Design review of a minibinder against a Bacteroidota addiction module killer protein

The binder covered a mostly helical face of an addiction module killer protein from Bacteroidota, where lysines and glutamines surround a patch of aliphatic side chains. The structures and the effect of each sequence change were computed, not measured.

Target sequence: MDIKFQKEYLSDLYQGIVKPYKEFKSNPQLVKQYVKTINVLKSVTRIEQLYKIKSLHYEKKEGDLKGVSAVYVNKQYRVLFHEVASTSDDLKIDVLEIEDLSKHYEK

Starting binder, 81 residues: MSAFARLGSDERERLIRRLFDRYLREVLAENGGRIAPSEALLYEEGFELHAQDELDASVDDIDAVWPKLKAEFDEVYRAQQ

In silico complex, binder last:
Amino acid sequence: MDIKFQKEYLSDLYQGIVKPYKEFKSNPQLVKQYVKTINVLKSVTRIEQLYKIKSLHYEKKEGDLKGVSAVYVNKQYRVLFHEVASTSDDLKIDVLEIEDLSKHYEK
Amino acid sequence: MSAFARLGSDERERLIRRLFDRYLREVLAENGGRIAPSEALLYEEGFELHAQDELDASVDDIDAVWPKLKAEFDEVYRAQQ
């Protein structure tokens, strides 16, 4: 699955760039875990395969957050992302667009 | 410091390897005794998250053991062919 980053810090952290980001610079384990989580997202060819990895706790949000998906990075942090359909087949997901790396509290 | 981090390096490796053996058996059982080629990388990456979740193992602990686990994973995969 192709990955796009909605915000510069998400791409920077994936590349190991932490200097501008005090919260993440002080937590190198979180950054390593984030990279591992993004790599799992890259490894799928069909979005439903994410359910096979129980430790991801893959969830598609509903209500006001409809269209947002989440997976765990660790017990405290989650990655929020959007599933972007193919332009040629709206039932096929081509891209995962990473929206945020955030703590537990979800709306 | 987690309880796992307080263990000696040999015990940490032993626990990670024991968890991996159980994980492989569960993966095979869920998939009818095989690992599909298109899912091999997913299960490899998924173990690293599993070990962090189950043991509080650091990424460094898992990476240190990973060459041995990868060899075991590949052997299981090859035996299906």

In this first working design, the binder's second helix laid Leu42, Tyr43, Glu45 and Leu49 across the target's Val40, Val44, Ile53 and Leu56. Around them, acidic binder residues paired with target lysines.

The N31Y+Y43W form of the binder was predicted to grip the target less tightly. On the binder's second helix, Tyr43 had rested against the target's Lys52 and Ile53, whereas the larger tryptophan found no lasting partner. Binder position 31, on the first helix, only grazed Lys52 with either residue. That pointed toward position 43, although the swaps were not separated.

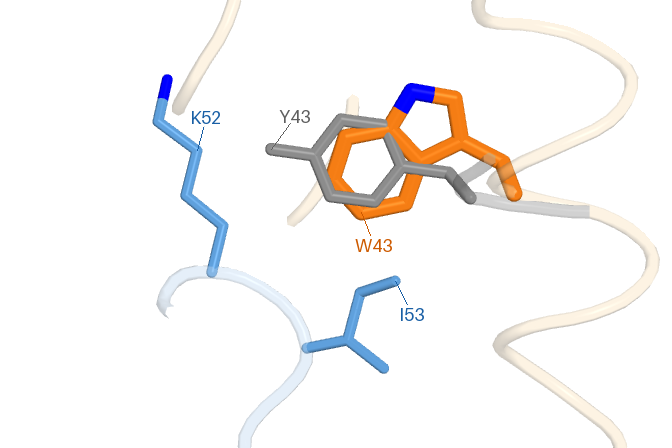
Y43W beside the target's Lys52 and Ile53, with the old side chain gray, the new one orange and target residues blue. Throughout, dashed lines are the polar contacts of just the one model drawn; the text goes by what most predictions agree on, which may be fewer bonds.

Provided E45R was present, the binder's predicted hold tightened greatly. On the second helix, Glu45 had touched only the target's Val40. Arginine kept that contact, lay along the target's Gln33 and Lys36, and hydrogen-bonded to the backbone of its Val73, so reach and a donor at the tip probably both helped. The binder's Glu44 also gained a salt bridge to target Lys36, and its Gly46 backbone a hydrogen bond to target Ser55, while a few other contacts lapsed. This variant became the working design.

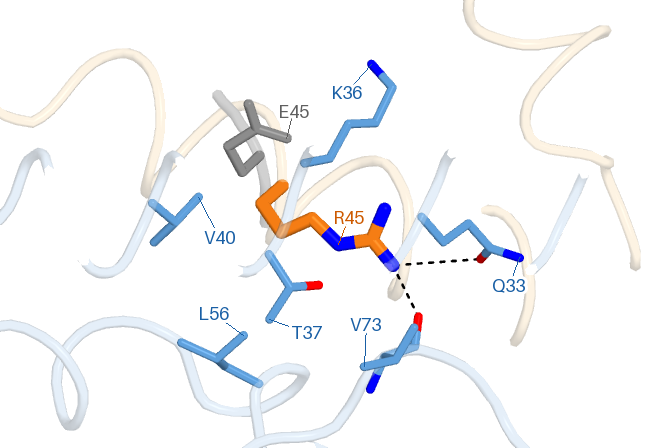
E45R among the target's Gln33, Lys36, Val40 and Val73, with the old binder laid onto the new pose.

What happened to predicted binding with L42Y was that it went down. The binder's Leu42, on the second helix, had sat against the target's Val40, Gln49 and Ile53. Tyrosine kept these, reached the target's Val44, and hydrogen-bonded to its Gln49 and the backbone of its Ser43. The added contacts did not explain the decline, and leucine stayed.

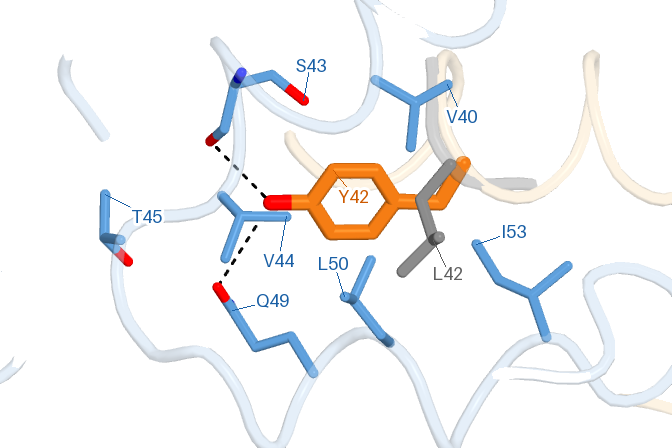
L42Y beside the target's Val40, Ser43, Val44, Gln49 and Ile53.

The S9E form was predicted to grip about as tightly as the working design. Neither serine nor glutamate at this first-helix position made a persistent contact with the target, which probably left the new charge little to act on. The swap was not kept.

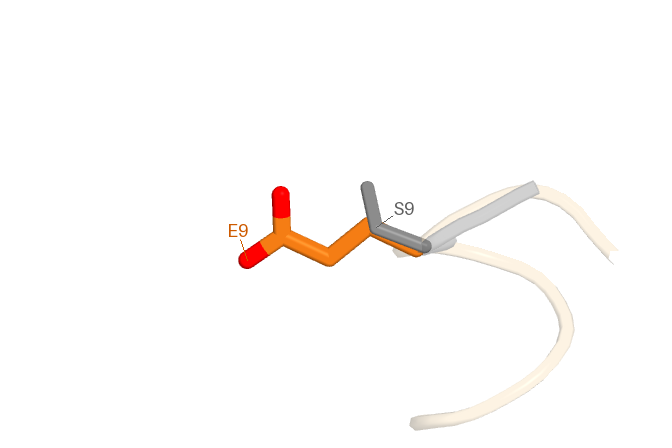
S9E, with no target residue close enough to be drawn.

With L42I+R45S present, the modelled hold loosened sharply. The binder's Ile42 still met the target's Gln49 and Ile53 but traded Val40 for Val44. Its short Ser45 touched only target Val40 and lost the bond to Val73. The pose shifted, and the polar links from the binder's Glu44 and Gly46 disappeared. Much of what had arrived with arginine was undone, though the isoleucine may also have contributed.

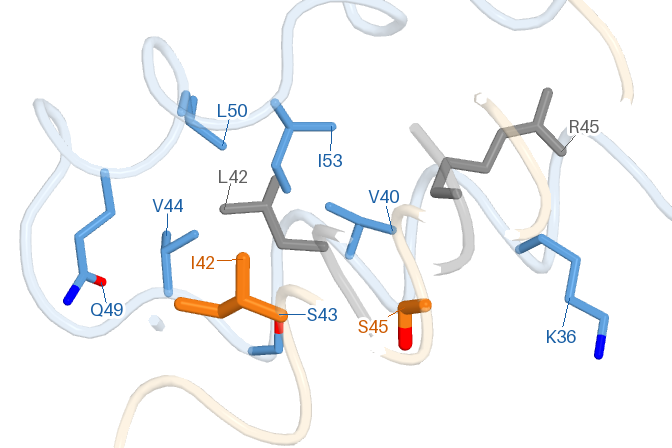
L42I+R45S near the target's Lys36, Val40, Val44, Gln49 and Ile53.

Predicted binding with G46A+D63Q went far down. On the binder's second helix, Ala46 touched the target's Ile53 but lacked glycine's backbone hydrogen bond to its Ser55. On the third helix, Asp63 had formed salt bridges with the target's Lys32 and Lys36, and neutral glutamine held neither. Either the added methyl group or the missing charge could have been responsible.

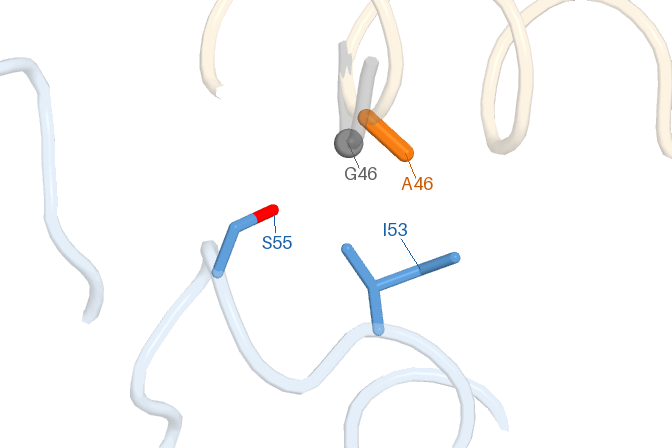
G46A beside the target's Ile53 and Ser55.

The E39W+D63W form was computed to grip far less tightly. In a binder loop, Glu39 had hydrogen-bonded to the target's Gln49 and paired with its Lys52, while tryptophan merely leaned on them. The binder's Trp63 lay against the target's Gln29, Lys32 and Gln33 without aspartate's salt bridges. Its Leu42, Glu48 and Val59 also lost contacts, suggesting that the bulky rings fitted poorly as a pair.

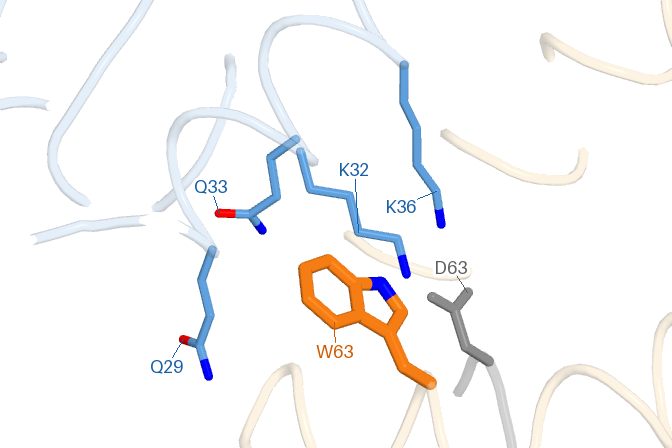
D63W beside the target's Gln29, Lys32, Gln33 and Lys36.

With V59Q in place, the predicted hold stayed about the same. Glutamine at this third-helix position lay against the target's Lys32, Gln33 and Lys36, just as valine had. The site seemed to tolerate a longer, polar side chain without rewarding it, and the working design retained valine.

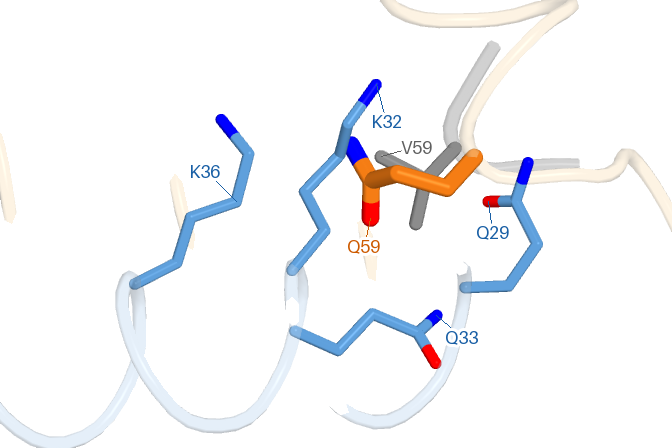
V59Q beside the target's Gln29, Lys32, Gln33 and Lys36.

What happened to computed binding with R45L+Q52N was that it fell steeply. Leucine could not supply the hydrogen bond from the binder's Arg45 to the target's Val73, and asparagine shortened the second-helix Gln52, which had bonded to target Gln33. The variant could not be placed reliably on the target, however, so its contacts remained unknown.

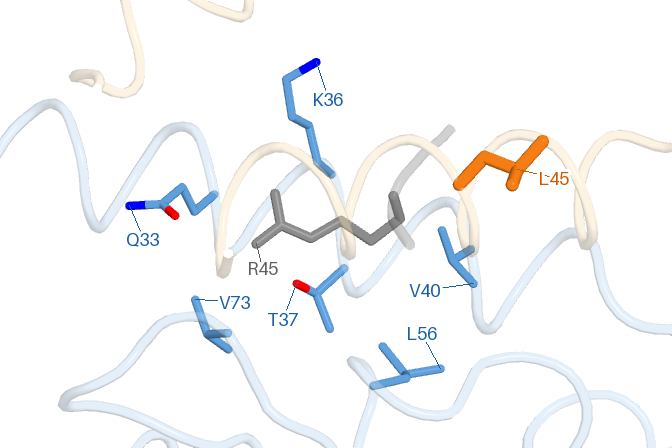
R45L near the target's Gln33, Lys36, Val40 and Val73, with the variant laid onto the earlier design's pose.

The S38N+D63L form was expected to grip less tightly. In the binder's loop, Ser38 had only skimmed the target's Ser43, and asparagine gained a hydrogen bond to its Thr45. The binder's Leu63, however, gave up aspartate's salt bridges for faint contact with target Gln29 and Lys32. The new bond apparently did not make up for the lost charge pairing.

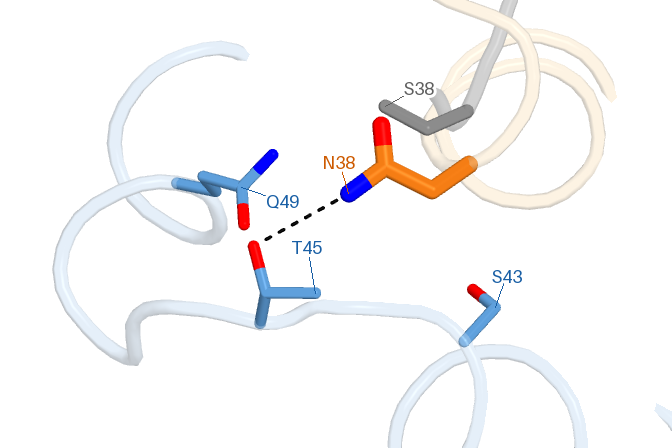
S38N beside the target's Ser43, Thr45 and Gln49.

Provided R45Q+Q52L was present, the predicted hold loosened greatly. The binder's Gln45 stayed on the target's Val40 but hydrogen-bonded to its Ser43 instead of Val73. Binder Leu52 touched target Gln33 without glutamine's hydrogen bond. The pose shifted and the links from the binder's Glu44 and Gly46 vanished again, consistent with arginine helping to position the helix.

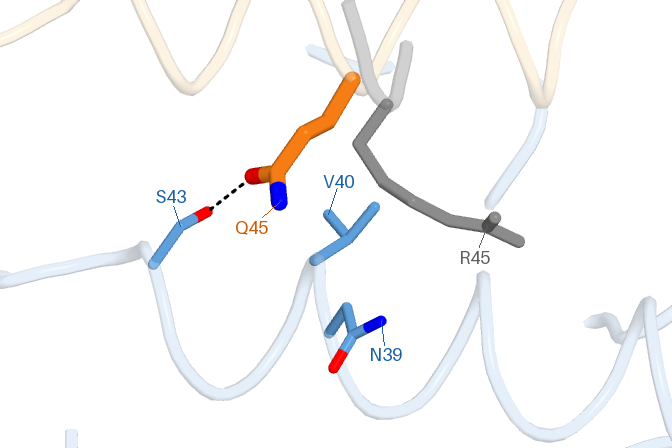
R45Q beside the target's Asn39, Val40 and Ser43, with the old binder laid onto the new pose.

Predicted binding with H50Q+E72D went up. Position 50 on the binder's second helix only brushed the target's Ser55 before and after, and position 72 on its third helix had no regular partner in either form. The binder's Leu49 gained contact with the target's Tyr72, hinting at an indirect effect, but the swapped residues' own contacts offered no explanation. Both swaps entered the working design.

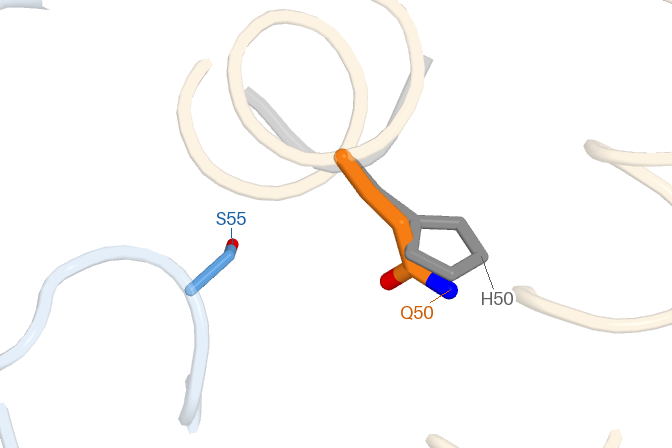
H50Q beside the target's Ser55.

The R45Q+D60N form was predicted to grip less tightly than this updated design. The binder's Gln45 retained only the contact with target Val40. On the third helix, Asp60 had hydrogen-bonded to the target's Gln29 and paired with its Lys32, and asparagine scarcely reached either. Salt bridges from the binder's Glu30 and Glu44 also went. Each swap removed a well-connected charged group, so either could have mattered.

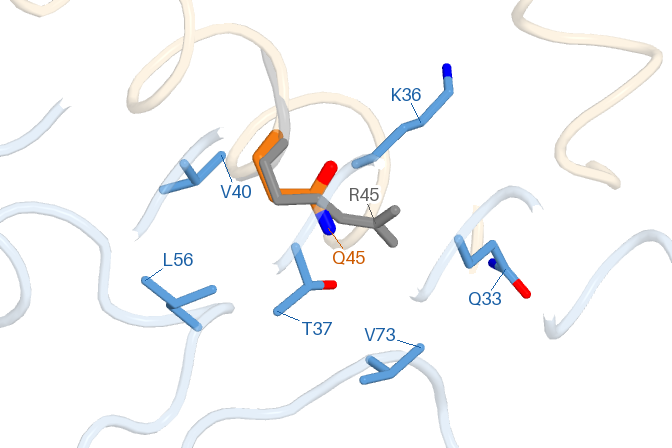
R45Q among the target's Gln33, Lys36, Val40 and Val73.

With N31T+L42D present, the computed hold weakened severely. The binder's Thr31 lost an already marginal contact with target Lys52. Its Asp42 stayed on the target's Ile53 but left Val40 and Gln49, hydrogen-bonding to Lys54 and Ser55 instead, and the binder's Glu39 lost its polar links. A carboxylate probably suited leucine's nonpolar site poorly, despite the new bonds it found nearby.

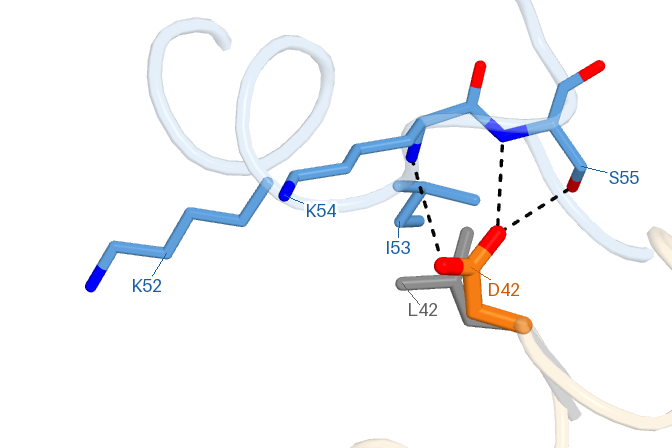
L42D beside the target's Lys52, Ile53, Lys54 and Ser55, with the old binder laid onto the new pose.

What happened to predicted binding with L42R+L49Y was that it dropped a long way. On the second helix, Leu42 had covered the target's Val40, Gln49 and Ile53, and binder Leu49 had met the target's Ser55, Leu56 and Tyr72. Adding charge and bulk there may have spoiled the fit, but no dependable arrangement of the complex emerged to show how.

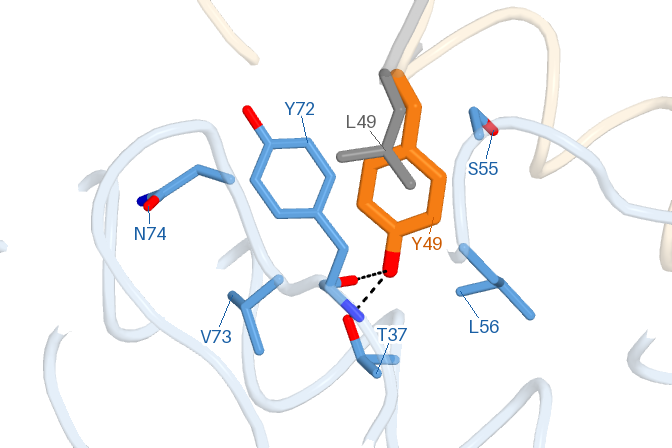
L49Y near the target's Ser55, Leu56, Tyr72 and Asn74.

The E30D+Q52M form was modelled as gripping less tightly. On the first helix, Glu30 had formed a salt bridge with the target's Lys54, which the shorter aspartate apparently could not reach. The binder's Gln52 by now touched the target's Asn74 and bonded to the backbone of its Lys75, whereas methionine only grazed its Gln33. Binder Arg45 also lost contacts, so the cost could not be assigned to one site.

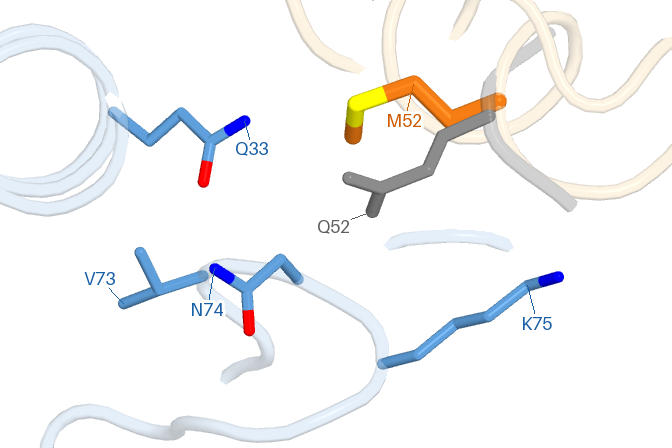
Q52M near the target's Gln33, Val73, Asn74 and Lys75.

Provided E39L+Y43L was present, the predicted hold tightened. The binder's Leu39 lay against the target's Gln49 and Lys52 without glutamate's polar bonds, and its Leu43 touched target Ile53 more lightly than tyrosine had. The gains appeared on the binder's first helix, where Val27 met target Ile53, Glu30 settled against target Lys54, and Asn31 bonded to the backbone of target Lys52. The leucines may together have let that helix sit closer. Both were carried forward.

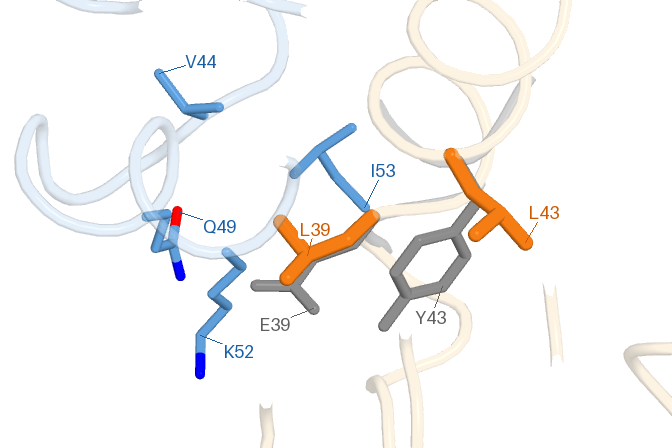
E39L+Y43L beside the target's Val44, Gln49, Lys52 and Ile53.

Computed binding with L42K went far down. The binder's Leu42 had been nestled among the target's Val40, Leu50 and Ile53. Lysine kept Val40 but exchanged the others for the target's Val44, Gln49 and Leu56, and the binder's loop residues Ile35 and Leu39 lost contacts. A charge in these largely nonpolar surroundings was the likely cause, and the swap was dropped.

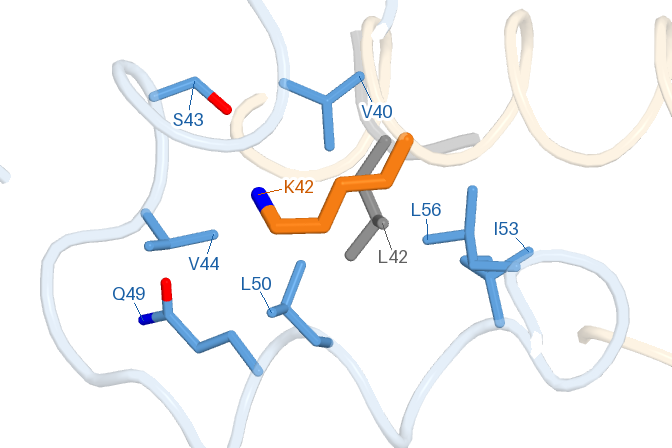
L42K among the target's Val40, Val44, Gln49, Leu50, Ile53 and Leu56.

The best design overall carried E39L+Y43L+E45R+H50Q+E72D. It was predicted to bind far better than the starting binder, with a confidently modelled interface.

Final binder: MSAFARLGSDERERLIRRLFDRYLREVLAENGGRIAPSLALLLERGFELQAQDELDASVDDIDAVWPKLKADFDEVYRAQQ

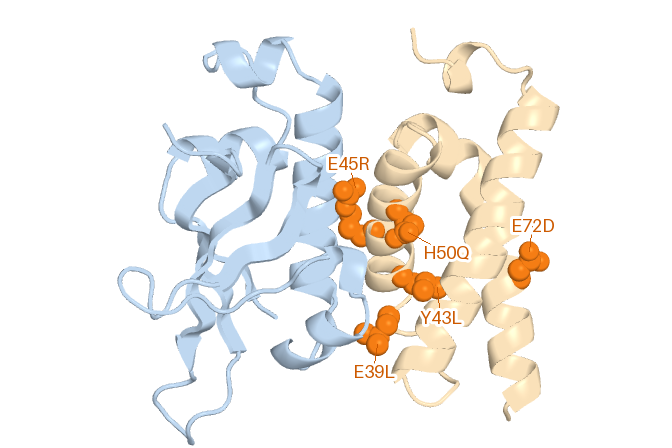
The whole final complex, with the target pale blue, the binder pale orange and side chains that differ from the start as orange spheres.

The predictions favored an interface carried by the binder's second helix. Arginine at position 45, long enough to cross the target's Val40 and bond to its Val73 backbone, was the only gain traced to a single swap. Every variant that replaced it fared worse, though each carried a second change. Binder position 42 favored leucine against the target's Val40, Leu50 and Ile53. Tyrosine and lysine each lowered predicted binding alone, and isoleucine, aspartate and arginine appeared in losing pairs. The binder's Gly46 and Leu49, beside target Ser55, also looked worth preserving, on the weaker evidence of paired swaps.

Around that core, the predictions favored acidic binder residues facing the target's lysines: Glu30 toward Lys54, Glu44 and Glu48 toward Lys36, Asp60 toward Lys32, and Asp63 toward Lys32 and Lys36. Paired swaps that shortened Glu30 or neutralized Asp60 or Asp63 all lost ground. Not every salt bridge was needed, since leucines at binder positions 39 and 43 were favored together, while positions 9 and 59 tolerated the swaps tried. The changes to avoid, on this computed evidence, were charge or an aromatic ring at binder position 42, a shorter side chain at 45, and loss of the acid at 63.